Tuning a minibinder against RNF181

The target was RNF181, a RING-type E3 ubiquitin-protein ligase, here a sequence from a protostome animal that may represent only part of the protein.

Target sequence: MTDYFQEMGWRPLGEGEQPDHLLHFARLLRDFNMFEELNGQKLPPPASKEVVENLPNHTISEDGTQCPVCLKPHEKGEEGKKLPCNHVYHVDCIIPWLKKTNSCPLCRFELKTDDEDYEAYRKEKIRAKQREAELELLHDSMFS

Starting binder sequence: SELMRLIRELERLAREAEEPGAREFIRFVIRILRRADRDRGMSADDRAFYIMIGRAGVGHFRAFIPEDRARRAAAAHQ

Modelled complex:
Amino acid sequence: MTDYFQEMGWRPLGEGEQPDHLLHFARLLRDFNMFEELNGQKLPPPASKEVVENLPNHTISEDGTQCPVCLKPHEKGEEGKKLPCNHVYHVDCIIPWLKKTNSCPLCRFELKTDDEDYEAYRKEKIRAKQREAELELLHDSMFS
Amino acid sequence: SELMRLIRELERLAREAEEPGAREFIRFVIRILRRADRDRGMSADDRAFYIMIGRAGVGHFRAFIPEDRARRAAAAHQ
Repeated sequence: MTDYFQEMGWRPLGEGEQPDHLLHFARLLRDFNMFEELNGQKLPPPASKEVVENLPNHTISEDGTQCPVCLKPHEKGEEGKKLPCNHVYHVDCIIPWLKKTNSCPLCRFELKTDDEDYEAYRKEKIRAKQREAELELLHDSMFS
Repeated sequence: SELMRLIRELERLAREAEEPGAREFIRFVIRILRRADRDRGMSADDRAFYIMIGRAGVGHFRAFIPEDRARRAAAAHQ
């Protein structure tokens, strides 16, 4: 089991390539540390209780869009949940996910948590990215 | 129960899968769900999590099997 999934790795897809459905599901299980042989991956904590309880409902506006968790298509008029990164999921897929870890399954955008130590770490990641962006702007202004 | 319904569907998918690695992977997910179904002390939140895992597995394996069969059929015509 683990040799197959550890050695496949995630690679960039070429134009027109379809993702391997086994690889996608294996990565989902890895995020929840369900492969004991993979050992040692620490999950980020759950999204905060308040964030989960207050996720906005989102009425699906078009047929054929897939929930990235279960791959079952959404139906027009169906109620789902939309994350701040704009990705949309079935309620029964995303709520259990966020109760285990605070990130979008598809793009890894992070929501707030109730874990004080993790929030300090999460906020420092944001500040570091802002500092990097500020240095890039300063550099451009010096050489423009 | 919803977990048992998902287990039965995964068992059907394991019988349909031709790729040995896929069959092993499906059986692994079945073991996860059976352990969860037998846990009488499981919280409602944890039960919802395992139901979500089972639904995700069914969706991905259902998508995989016809694609794998098509690849095998194409290879057999070389």

The site was largely helical. It took in the target's N-terminal residues, the stretch from Asp20 to Phe35, a segment around Val69 and the helix running through Asp92 to Lys100. The 78-residue binder faced it with its second and third helices. All structures and binding changes described here came from computation, and none was measured. Each trial was built on the best design so far, called the reference, and compared with it.

Trial 1. The first mutation was V29T, in helix 2, where the binder's Val29 rested against the target's Phe25. Compared with the starting design, it was predicted to enhance affinity, and the variant became the reference. Threonine, similar in shape but bearing a hydroxyl, kept the same partner. Elsewhere the binder's Tyr50 reached the target's Met34, while its Glu24 and Phe25 lost touch with the target's Met1. A small shift in seating may have helped, but the contacts gave no clear cause.

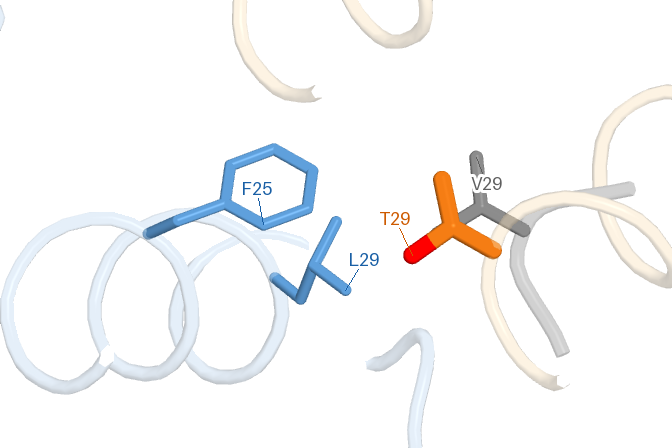
V29T beside the target's Phe25 and Leu29, with the old side chain in gray, the new one in orange and target residues in blue. These views use one predicted model apiece and draw its polar contacts as dashes; the text counts only contacts that most of the models share.

Trial 2. E19D shortened an acidic side chain in a binder loop, where Glu19 had no lasting contact with the target. In this variant the modelled interaction was about as strong as in the reference, which stayed in place. Asp19 found no partner either, so trading one unengaged carboxylate for another probably changed little.

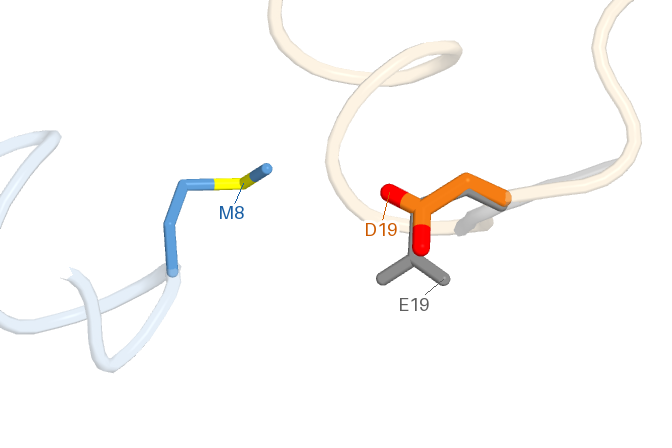
E19D, shown with the target's Met8.

Trial 3. E24R reversed a charge on helix 2, where the binder's Glu24 only grazed the target's Tyr4. Predicted recognition of the target was about equal to that of the reference, and the mutation was not kept. Arg24 did form a salt bridge with the target's Glu7. Such pairs often yield little when exposed, because water already solvates both charges well, and that may have been so here.

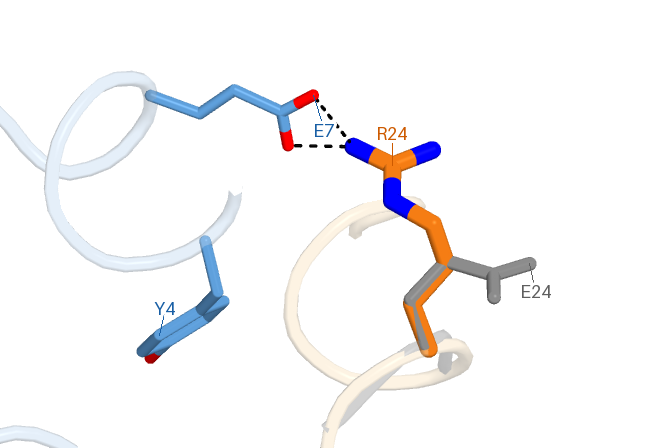
E24R, shown with the target's Tyr4 and Glu7.

Trial 4. F49L replaced a helix 3 ring that lay against the target's Phe32, Met34 and Lys100. Benchmarked against the reference, the variant ranked far lower for predicted binding and was dropped. It could not be placed on the target with confidence, leaving no new contacts to interpret. Leucine is hydrophobic too, so the size and flat face of phenylalanine were probably what this spot needed.

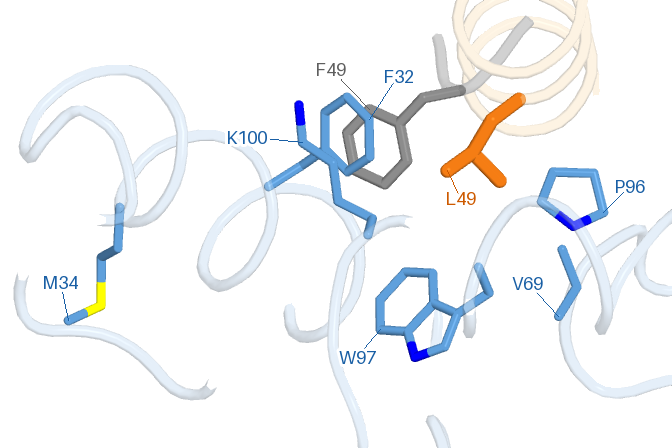
F49L among the target's Phe32, Met34, Val69, Pro96, Trp97 and Lys100.

Trial 5. F25Q put an amide in place of the binder's Phe25, which sat in helix 2 among the target's Tyr4, Met8, Leu22, Phe25, Ala26 and Leu29. With this mutation the complex was expected to form less readily, so the reference stood. Gln25 hydrogen-bonded to the backbone of the target's Leu22 and still touched its Phe25, but gave up the rest of the pocket. The binder's Tyr50 and Ile53 also parted from the target's Met34 and Leu29, respectively. The hydrogen bond apparently could not repay the lost hydrophobic burial.

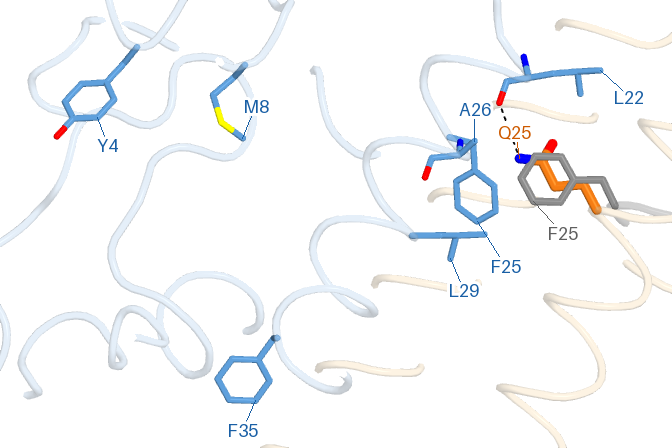
F25Q among the target's Tyr4, Met8, Leu22, Phe25, Ala26, Leu29 and Phe35.

Trial 6. A56Y enlarged the binder's Ala56, whose methyl group on helix 3 met the target's Phe25 and Val69. Computed binding came out far weaker than for the reference, and the variant was discarded. No reliable bound arrangement emerged. Where even alanine reaches the target, the surfaces are already close, and a tyrosine ring most likely had no room.

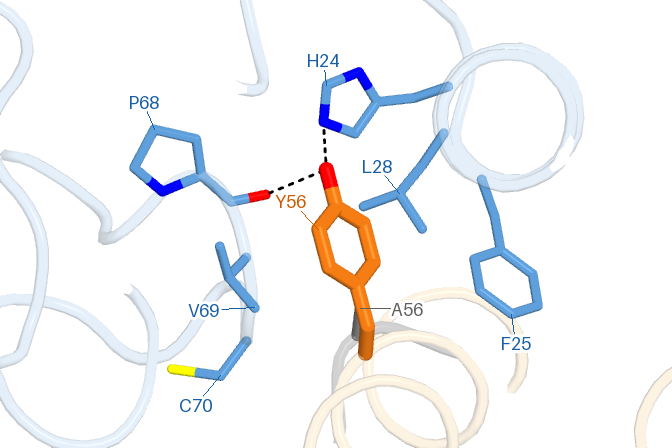
A56Y, shown with the target's His24, Phe25, Leu28, Pro68, Val69 and Cys70.

Trial 7. P66R changed a helix 3 proline that made no regular contact with the target. The mutation was predicted to raise affinity over the reference and was carried forward. Arg66 stayed clear of the target as well, so contacts did not explain the gain. Proline lacks the backbone NH used in helical hydrogen bonding, and replacing it may have steadied this end of the helix.

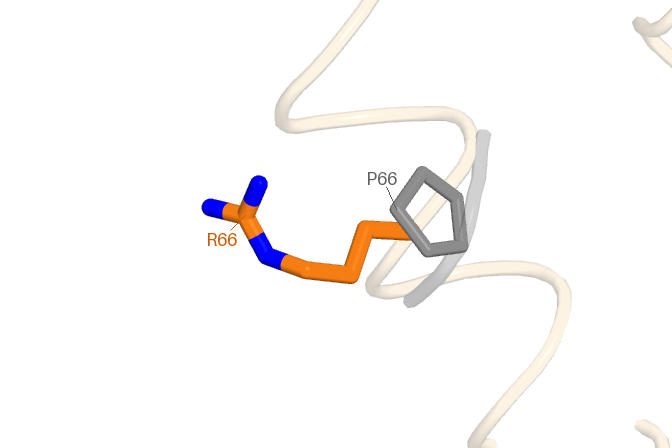
P66R, with no target residue near enough to be drawn.

Trial 8. T29V restored the original valine, now alongside Arg66, at the position where the binder's Thr29 touched the target's Phe25. The modelled association was far weaker than in the reference, so threonine stayed. Val29 kept that contact, the binder's Phe25 gained one with the target's Phe35, and its His60 hydrogen-bonded to the target's His24. None of this accounted for the loss, although the result agreed with trial 1 in favoring threonine.

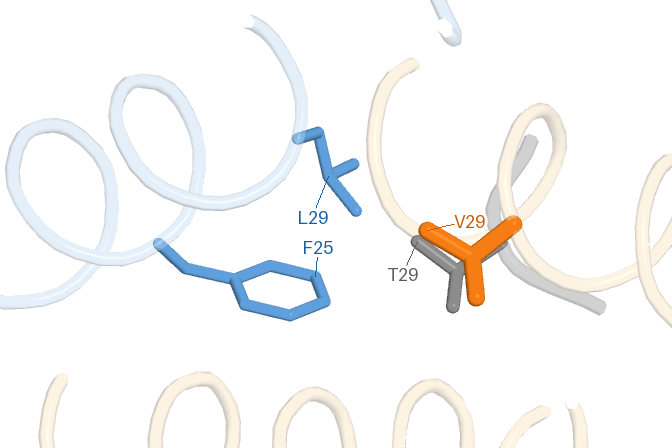
T29V beside the target's Phe25 and Leu29.

Trial 9. F25L, I53A, F61W and A63E were made together. The binder's Phe25 had occupied the pocket around the target's Leu22, Phe25 and Ala26. On helix 3, Ile53 had touched the target's Leu29, Phe61 its Leu22 and Phe25, and Ala63 its His21. Predicted recognition was far poorer than for the reference, and the set was rejected. Leu25 now met only the target's Tyr4 and Phe5, Ala53 its Phe32 and Glu63 its Leu71, while Trp61 kept the old partners. Unchanged binder residues shifted too, with Phe28 leaving the target's Phe35 and Ile32 leaving its Met34. The binder seemed to have been reseated, but no single mutation could be blamed.

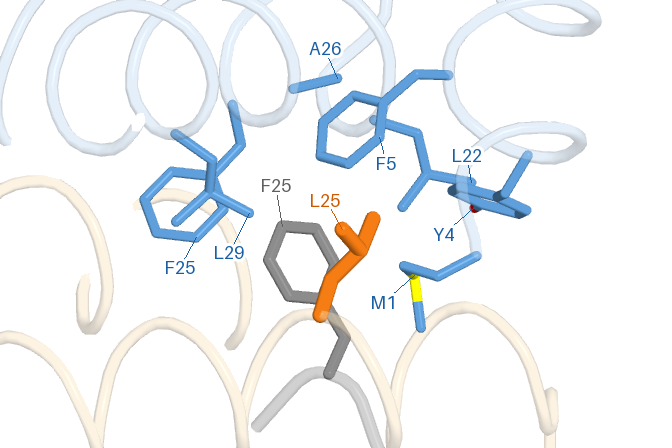
F25L from trial 9, shown with the target's Met1, Tyr4, Phe5, Leu22, Phe25, Ala26 and Leu29.

Trial 10. E24L removed the charge from the binder's Glu24, which in the current reference lay against the target's Met1. The variant ranked below the reference for computed binding and was set aside. Leu24 touched the same methionine and gained nothing new. Since arginine had been tolerated, this position probably faced enough solvent to prefer a charged side chain of either sign to a greasy one.

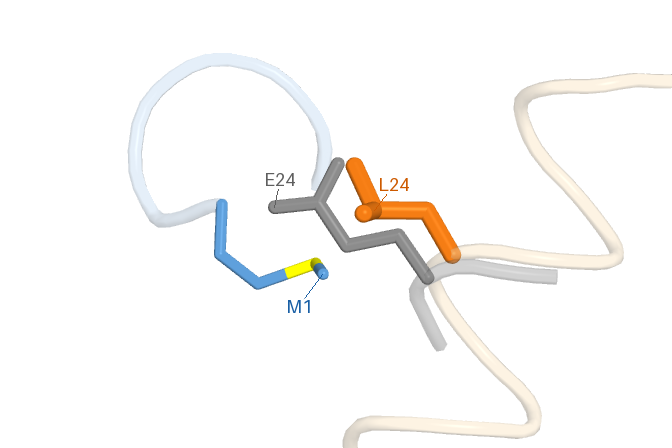
E24L beside the target's Met1.

Trial 11. F28H altered a helix 2 ring that contacted the target's Leu29 and Phe35. The complex was expected to form less readily than with the reference, and phenylalanine was retained. His28 kept the contact with Phe35, reached the target's Met1 and hydrogen-bonded to the backbone of its Met34, but lost Leu29. As in trial 5, a polar group seemed a poor trade for hydrophobic contact.

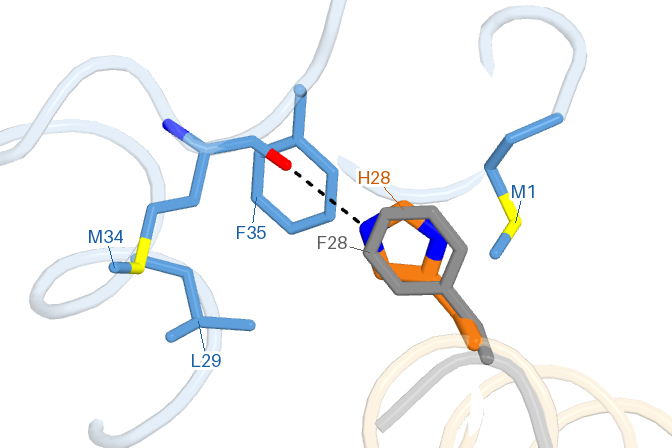
F28H among the target's Met1, Leu29, Met34 and Phe35.

Trial 12. E24W, F28Y, A63V and E67D were combined. The binder's Glu24 had touched the target's Met1 and its Phe28 the target's Leu29 and Phe35, while Ala63 met the target's His21 and Glu67 just brushed it. Predicted binding came out far weaker than for the reference, and none of these was kept. Trp24 and Asp67 had no stable partners, and Val63 stayed against His21. Tyr28 hydrogen-bonded to the backbone of the target's Met34 and Glu36 and kept Phe35, but lost Leu29. This echoed the previous two trials, though the individual effects could not be separated.

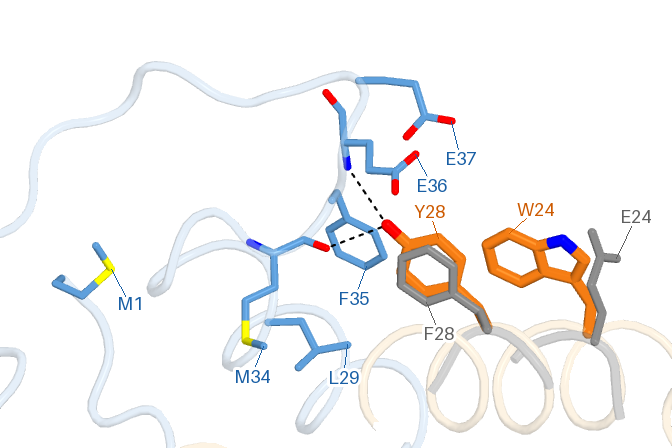
F28Y and E24W, shown with the target's Met1, Leu29, Met34, Phe35, Glu36 and Glu37.

Trial 13. F64A cut back a helix 3 ring that leaned on the target's Leu22. The mutation was predicted to leave affinity about the same, so the reference was unchanged. Ala64 still reached Leu22, and the binder's Glu67 gained a hydrogen bond to the target's His21. Either the ring had contributed little or the new bond offset its loss.

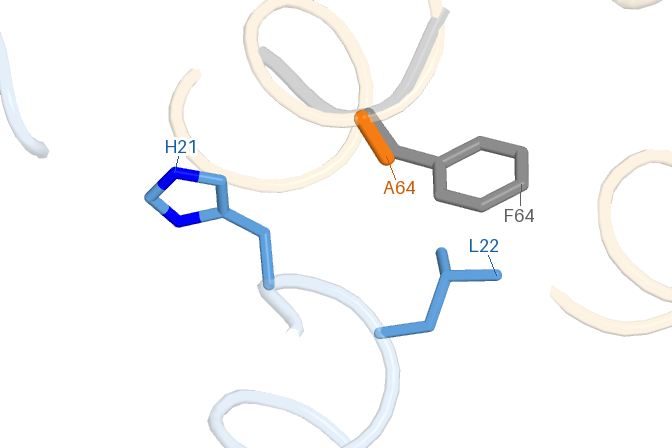
F64A beside the target's His21 and Leu22.

Trial 14. G57A added a methyl group on helix 3, where the binder's Gly57 only skimmed the target's Phe25. The modelled interaction was weaker than in the reference, and glycine stayed. Ala57 pressed directly against that ring. Although alanine usually stabilizes a helix, here it may have crowded the target and hindered a close approach.

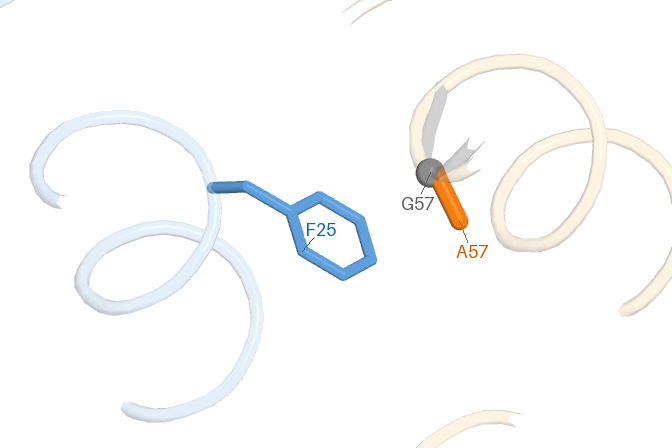
G57A beside the target's Phe25.

Trial 15. F25L was tried alone, replacing the binder ring that contacted the target's Phe5, Leu22, Phe25, Ala26 and Leu29. Predicted recognition improved over the reference, and the mutation was adopted. Leu25 held all of those partners except Leu29. Unlike glutamine, it kept the pocket nonpolar, and its smaller, branched shape may have fitted more comfortably than phenylalanine. The loss in trial 9 therefore probably came from the other mutations or from the combination.

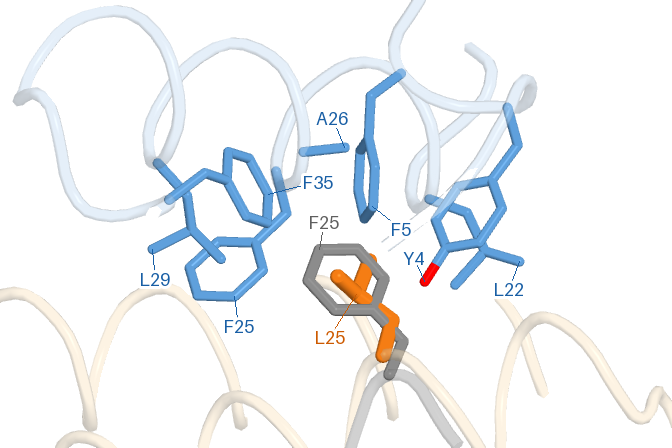
F25L among the target's Tyr4, Phe5, Leu22, Phe25, Ala26, Leu29 and Phe35.

Trial 16. E19Y in the loop, D37L in helix 2, and Y50F and I51A in helix 3 were made together. Of the old binder residues, only Tyr50 had consistently touched the target, at Met34. The variant ranked above the reference for predicted binding, and the whole set was kept. Tyr19 settled against the target's Met8 and Leu22, Phe50 stayed on Met34, and Leu37 and Ala51 remained out of contact. The binder's Phe28 also reached Met34 and its Arg55 hydrogen-bonded to the backbone of the target's Asp92, while its His60 lost a hydrogen bond to the target's His21. Extra hydrophobic coverage by Tyr19 was a plausible contributor, but no variant isolated it.

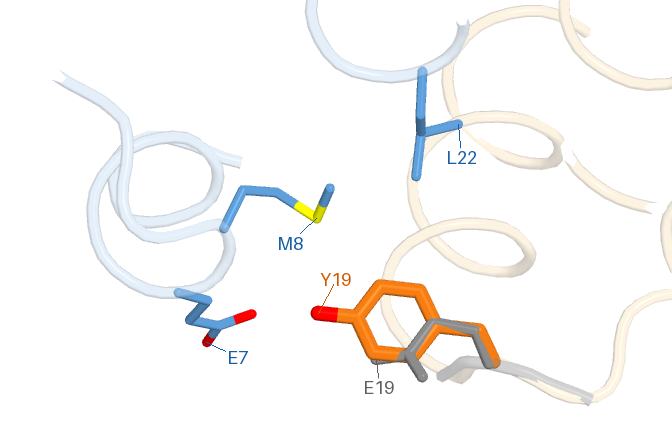
E19Y, shown with the target's Glu7, Met8 and Leu22.

That design was the best overall. It carried E19Y, F25L, V29T, D37L, Y50F, I51A and P66R, had a confidently modelled interface, and was predicted to bind far better than the starting design.

Final binder sequence: SELMRLIRELERLAREAEYPGARELIRFTIRILRRALRDRGMSADDRAFFAMIGRAGVGHFRAFIREDRARRAAAAHQ

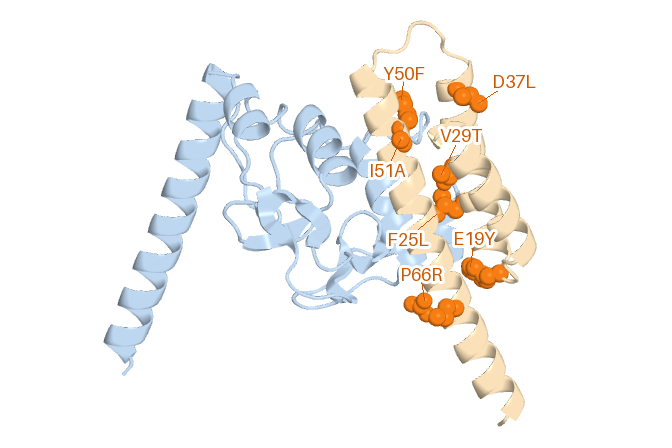
The whole final complex, with the target in pale blue, the binder in pale orange and the side chains that differ from the start as orange spheres.

For this target, the predictions favored a closely fitted hydrophobic interface. On the binder, that meant leucine at 25 for the pocket around the target's Leu22, Phe25 and Ala26, phenylalanine at 28 against its Leu29 and Phe35, and phenylalanine at 49 against its Phe32, Met34 and Lys100. The target's Phe25 was best met by threonine at 29 and by the very small Ala56 and Gly57. Away from the interface, arginine was preferred to proline at 66. Tyr19 and Phe50 were supported only as part of a group. The binder's Met52, against the target's Pro96 and Trp97, and its Asp45 and Asp46, paired with the target's Lys99 and Lys100, remained in the final interface but were never tested.

The predictions disfavored polar replacements at 25 and 28, leucine at 49, valine at 29, added bulk at 56 or 57, and a hydrophobic residue in place of the charge at 24. They were largely indifferent to the sign of that charge and to the ring at 64. A new hydrogen bond or salt bridge was no guarantee of better predicted binding, least of all when it cost hydrophobic contact.